# Side-chain replacements in an antibody Fv against a cold-shock protein

The target was a cold-shock protein from Candidatus Fukatsuia.

Target sequence: MKGSVKWFDEKKGFGFITPGDGSHDALVCSADIVTDGFKILNEGQIVEYDVEEGAKGPVAKNVRST

Starting Fv, numbered sequentially along each chain: VH: QVQLVQSGAEVKKPGASVKVSCKASGYTGTAWSMHWVRQAPGQGLEWMGEILPGYDQTNYNEKFNTRVTMTRDTSTSTVYMELSSLRSEDTAVYYCVLRKGGNSDTAEVYWGQGTTVTVSS VL: DIQLTQSPSFLSASVGDRVTITCSASTSLKYLEWYQQKPGKAPKLLIYTISKLQSGVPSRFSGSGSGTEFTLTISSLQPEDFATYYCHQDQGLPWTFGQGTKLEIK

All structures and outcomes described here were computed predictions, and none was tested by experiment.

## Heavy P53I, Q57M and R99E

The predicted change in binding for heavy P53I, Q57M and R99E together was an increase over the starting design. In CDR-H3, heavy R99 had held a positive charge near target K11, whereas the glutamate formed salt bridges with target K11 and K12. In CDR-H2, heavy M57 packed against target F16, which the glutamine had only grazed. Heavy I53 kept neither the proline's backbone hydrogen bond to target K6 nor its packing on target W7.

The Fv also shifted. Heavy Y55, G102 and N103 gained hydrogen bonds to target D25, D9 and F8, respectively, while heavy T30 lost its contacts with target K6 and E43. Turning repulsion into attraction was a plausible source of the gain, but no replacement could be credited alone. All three were carried forward in the new parent, the design on which further changes were made.

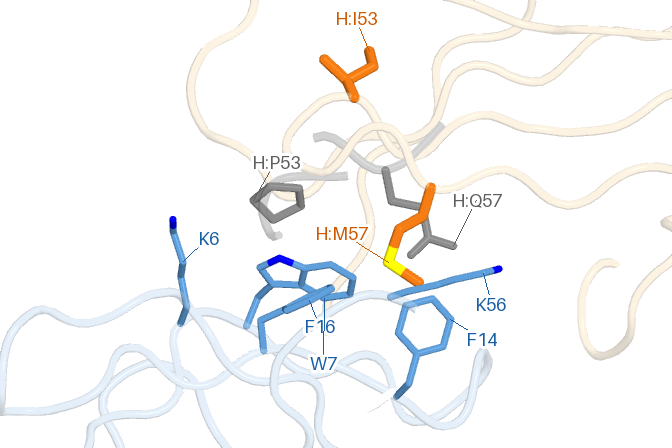
Heavy Q57M and P53I are shown with old side chains in gray, new ones in orange, and target K6, W7, F14, F16 and K56 in blue. Each close-up shows one of several predicted models, with close polar atoms joined by dashes; a bond that most other predictions lack is treated as absent in the text.

## Light K30S

The modelled interaction between the target and the light K30S variant was essentially unaffected. Neither lysine nor serine made a lasting target contact from this CDR-L1 position, which probably explained why removing the charge mattered so little. The parent was retained.

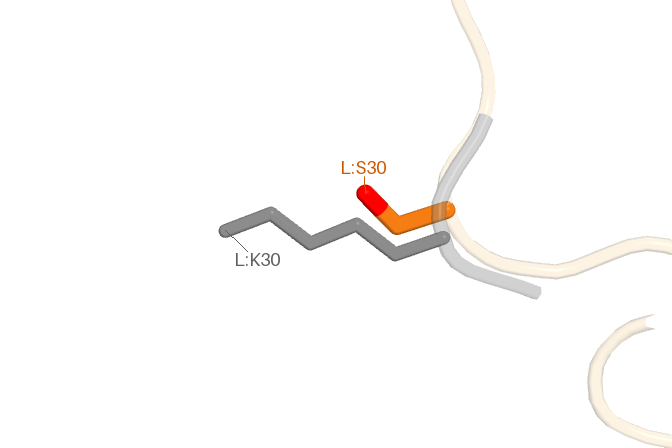
Light K30S is shown with no target residue near enough to draw.

## Heavy Y55K

With heavy Y55K, predicted affinity declined from that of the parent. The CDR-H2 tyrosine had rested against target W7, F16 and D25 and had hydrogen-bonded to that aspartate. Lysine might in principle have paired with the acid, but the variant could not be placed reliably, so its contacts were unknown. A flexible, charged chain was presumably a poor substitute for a ring beside two aromatic residues, and the tyrosine stayed.

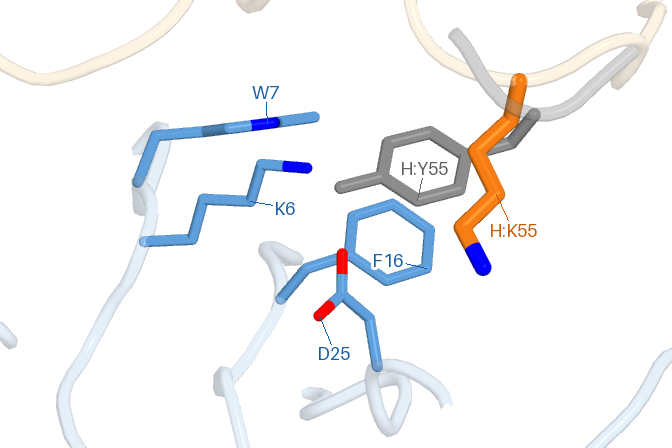
Heavy Y55K is shown with target K6, W7, F16 and D25.

## Light Y31Q

Light Y31Q was predicted to impair binding to the target greatly. In the parent, this CDR-L1 tyrosine hydrogen-bonded to target E10 and lay against target K11. No dependable pose emerged for the glutamine variant. Glutamine can form hydrogen bonds but offers no broad, flat face to a lysine's hydrocarbon stem, which suggested that the ring mattered. The replacement was dropped.

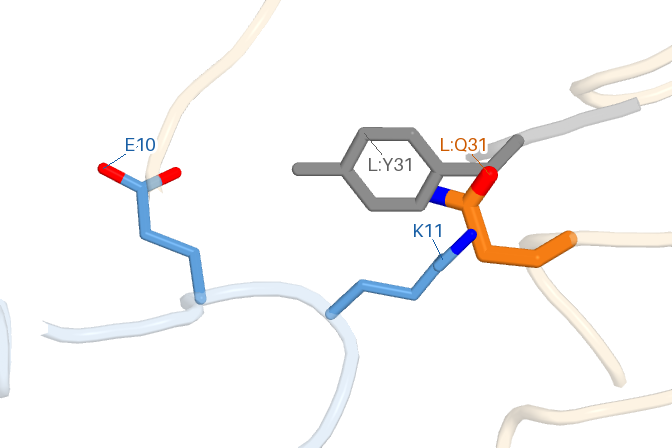
Light Y31Q is shown with target E10 and K11.

## Heavy A31G, E99D and N103G

For heavy A31G, E99D and N103G together, the computed change in binding was a decrease. Heavy A31 in CDR-H1 had packed against target W7, whereas glycine only brushed target W7 and F14. The shorter acid, heavy D99, kept the salt bridge to target K12 but lost that to target K11. Heavy N103 in CDR-H3 had hydrogen-bonded to the backbone of target F8 and E10, and glycine there held no steady contact.

The pose moved as well, and heavy Y55 exchanged its hydrogen bond to target D25 for one to the backbone of target P58, with new packing on target L27 and G57. Each shortened side chain gave something up, so the loss could not be assigned to any one. None was kept.

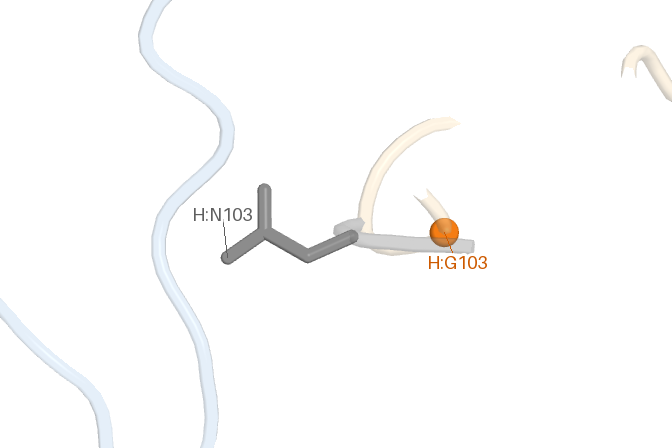
Heavy N103G is shown with the old binder laid onto the new pose and no target residue near enough to draw.

## Heavy Y55G

The predicted interaction between the target and the heavy Y55G variant suffered. Glycine preserved neither the tyrosine's packing on target W7, F16 and D25 nor its hydrogen bond. Taken with the lysine variant, this suggested that the site favored an aromatic ring with a polar tip. The parent stood.

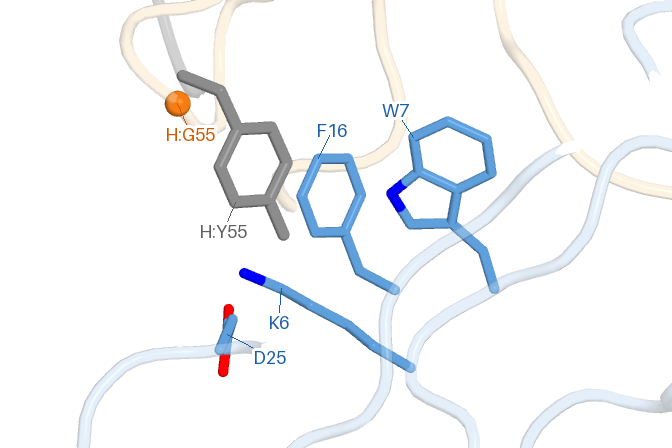
Heavy Y55G is shown with target K6, W7, F16 and D25.

## Heavy D56N

Heavy D56N brought an improvement in computed affinity over the parent. Neither residue at this CDR-H2 position made steady contact with the target, but heavy T30 gained a hydrogen bond to target W7, and heavy L52 gained packing on the same tryptophan. Asparagine removes a negative charge with little change in size, and may have let the neighboring loops settle differently. The variant became the parent.

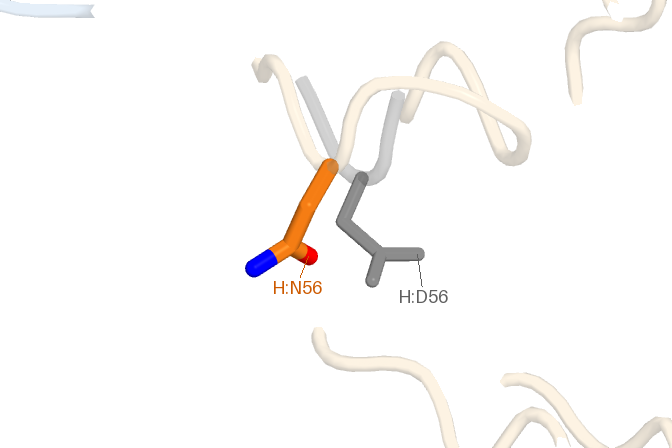
Heavy D56N is shown with no target residue within drawing range.

## Light D90S

Light D90S was a predicted improvement on the target. The CDR-L3 aspartate had packed against target K11 and formed a salt bridge with it, while serine made a hydrogen bond instead. Because heavy E99 already paired with that lysine, a second carboxylate may have cost more in lost hydration than it returned in attraction. A small hydroxyl could have served the lysine more cheaply. The serine was carried forward.

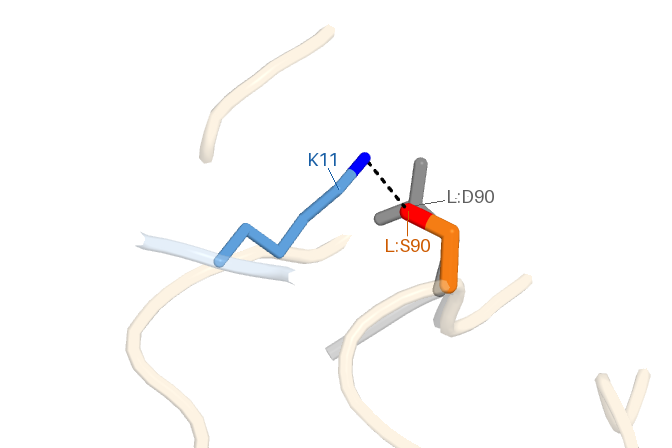
Light D90S is shown with target K11.

## Heavy G101E

The expected change in binding for heavy G101E was a large decrease. The CDR-H3 glycine had only skimmed target D9. Glutamate packed against target W7 and K12 and formed a salt bridge with the latter, but it also brought its charge close to target D9. Light S90 gained packing on target K11, while heavy T30 and L52 lost their contacts with target W7. Crowding and charge repulsion probably outweighed the new salt bridge, and the glycine was retained.

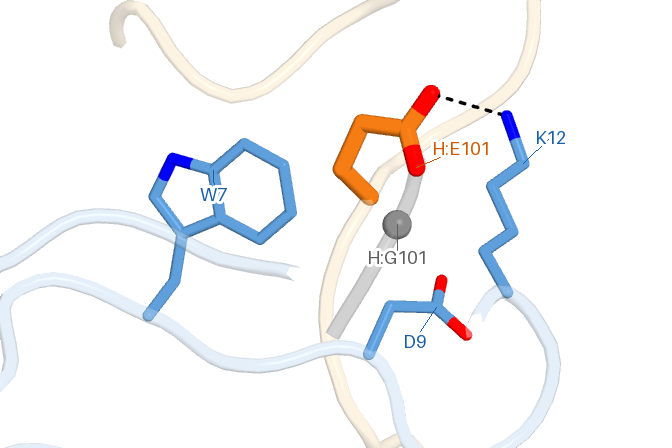
Heavy G101E is shown with target W7, D9 and K12.

## Heavy T30F

The modelled interaction of the heavy T30F variant with the target weakened. The CDR-H1 threonine had hydrogen-bonded to target W7, whereas phenylalanine leaned on target K6, and heavy Y55 picked up a hydrogen bond to the tryptophan. These new contacts apparently did not make up for losing the small polar side chain. The replacement was not kept.

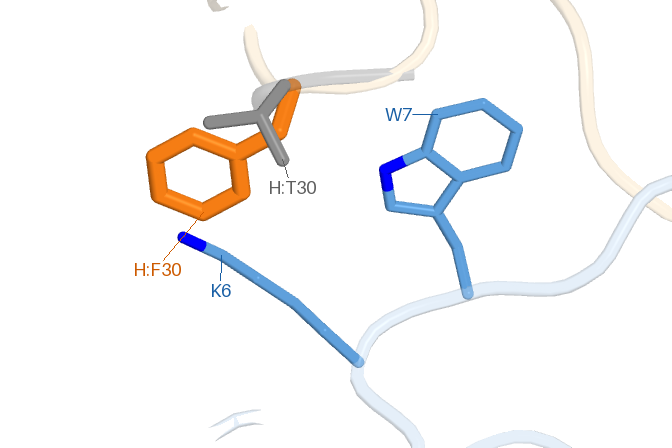
Heavy T30F is shown with target K6 and W7.

## Heavy N103L

With heavy N103L, predicted affinity fell far below that of the parent. The asparagine had paired its own backbone with that of target F8 and used its side chain to hydrogen-bond to the backbone of target F8 and E10. Leucine made only glancing contact with those residues. Heavy T30 also lost its bond to target W7, and heavy L52 its packing on target F16. Leucine is close to asparagine in size but lacks the amide, which pointed to hydrogen bonding as the requirement. The parent was unchanged.

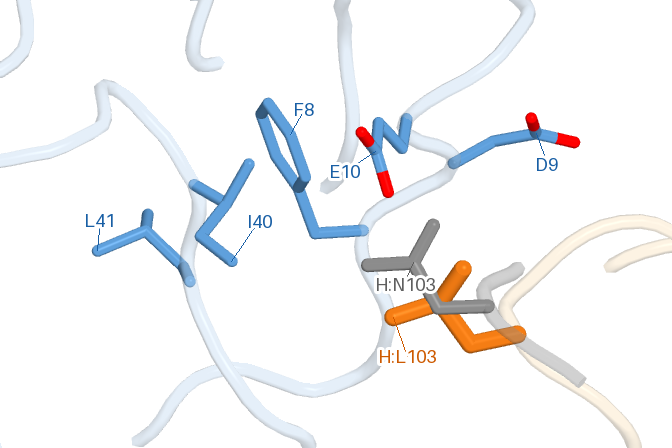
Heavy N103L is shown with target F8, D9, E10, I40 and L41.

## Light S90E

Light S90E was computed to be a severe impairment to binding. Glutamate lay against target K11 but neither kept the serine's hydrogen bond nor restored the aspartate's salt bridge. Heavy T30 and L52 lost their contacts with target W7, although heavy Y55 gained a hydrogen bond to it. The longer acid probably bore the cost of entering the interface without the geometry to pair its charge. Serine remained.

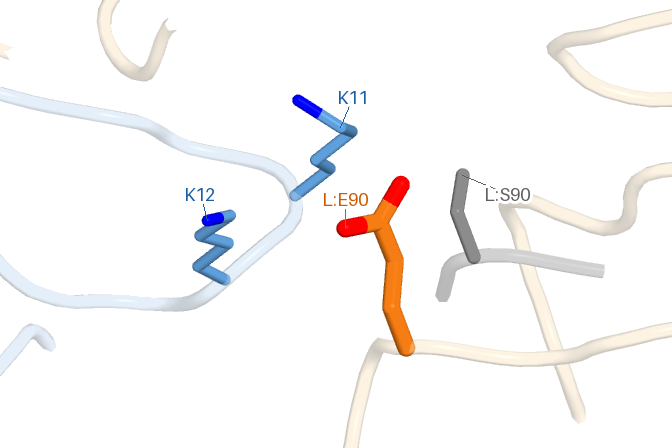
Light S90E is shown with target K11 and K12.

## Heavy N103H

For heavy N103H, the predicted change in binding was a steep decrease. Histidine scarcely reached target F8 and reproduced none of the asparagine's hydrogen bonds to the target backbone. Polarity alone therefore seemed insufficient, and the shape and reach of the amide probably mattered too. The asparagine was retained.

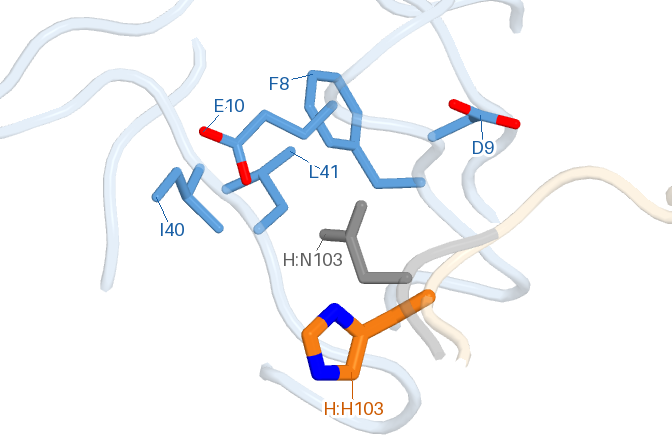
Heavy N103H is shown with target F8, D9, E10, I40 and L41.

## Heavy G54S

The computed interaction between the target and the heavy G54S variant benefited. Neither residue at this CDR-H2 position held a steady target contact, and the adjacent heavy Y55 lost its packing on target W7, so the contacts did not explain the gain. Serine may have restricted the flexibility of the loop, though this was conjecture. The variant became the parent.

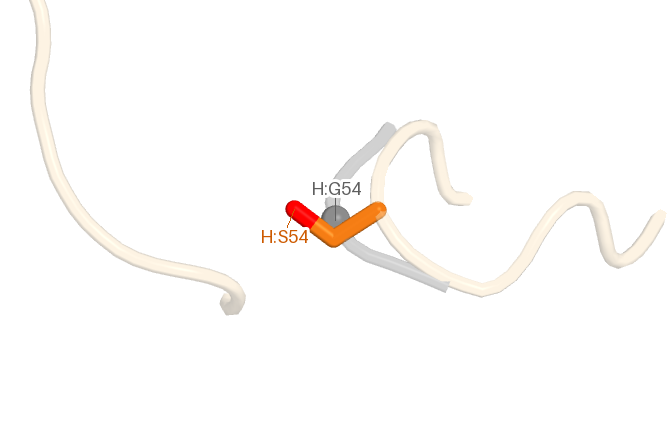
Heavy G54S is shown with no target residue close enough to appear.

## Heavy G101L

Heavy G101L gave a decline in modelled affinity from the parent. Glycine had lightly touched target D9 and K12, whereas leucine packed against target W7 and K12. As with glutamate, added contact brought no benefit, suggesting that the loop needed the small size or backbone freedom of glycine. The milder loss was consistent with leucine placing no charge beside target D9. It was not carried forward.

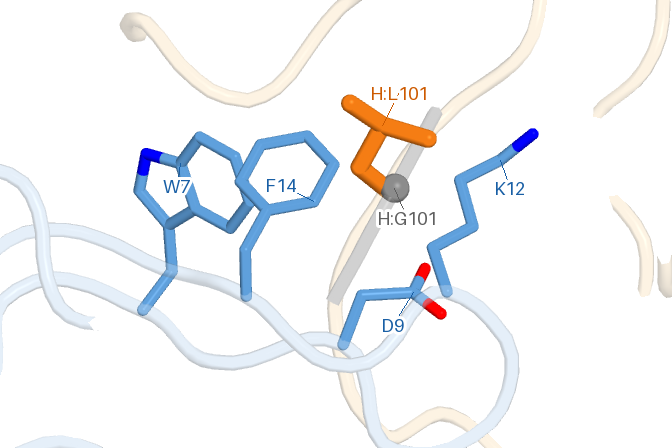
Heavy G101L is shown with target W7, D9, K12 and F14.

## The resulting design

The best design overall was the heavy G54S variant, which carried heavy P53I, G54S, D56N, Q57M and R99E together with light D90S. It was predicted to bind far better than the starting Fv, and its interface was modelled with confidence.

Final sequence: VH: QVQLVQSGAEVKKPGASVKVSCKASGYTGTAWSMHWVRQAPGQGLEWMGEILISYNMTNYNEKFNTRVTMTRDTSTSTVYMELSSLRSEDTAVYYCVLEKGGNSDTAEVYWGQGTTVTVSS VL: DIQLTQSPSFLSASVGDRVTITCSASTSLKYLEWYQQKPGKAPKLLIYTISKLQSGVPSRFSGSGSGTEFTLTISSLQPEDFATYYCHQSQGLPWTFGQGTKLEIK

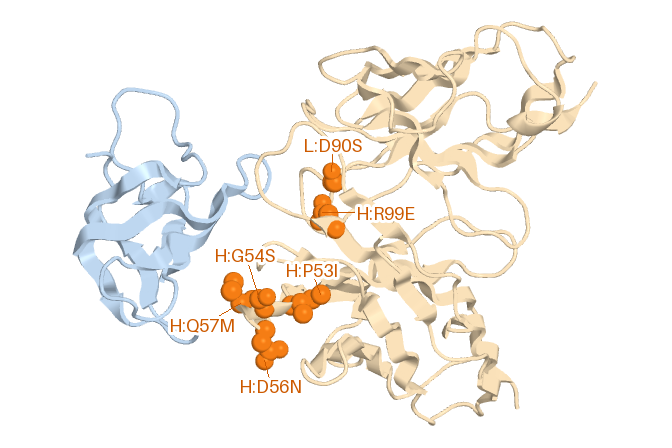
The whole final complex is shown with the target in pale blue, the binder in pale orange, and side chains that differ from the start as orange spheres.

## What the predictions favored

On the aromatic surface formed by target W7, F14 and F16, the predictions favored nonpolar packing from heavy A31 and L52, a small hydrogen-bonding residue at heavy 30, and a tyrosine at heavy 55 that joined packing on target F16 with a bond to target D25. Nearby, serine at heavy 54 and asparagine at heavy 56 helped without steady contact.

Around target K11 and K12, the favored arrangement was a glutamate at heavy 99 that reached both lysines, a tyrosine ring at light 31 and a small neutral hydroxyl at light 90. Target F8 to E10 was engaged by the backbone of heavy G102 and by heavy N103, for which neither leucine nor histidine could substitute.

The predictions disfavored removing either tyrosine, adding bulk at heavy 30 or in place of heavy G101, and placing an acid at light 90 or beside target D9. They rewarded well-placed hydrogen bonds and side chains that fitted the available room more consistently than extra packing or an extra salt bridge.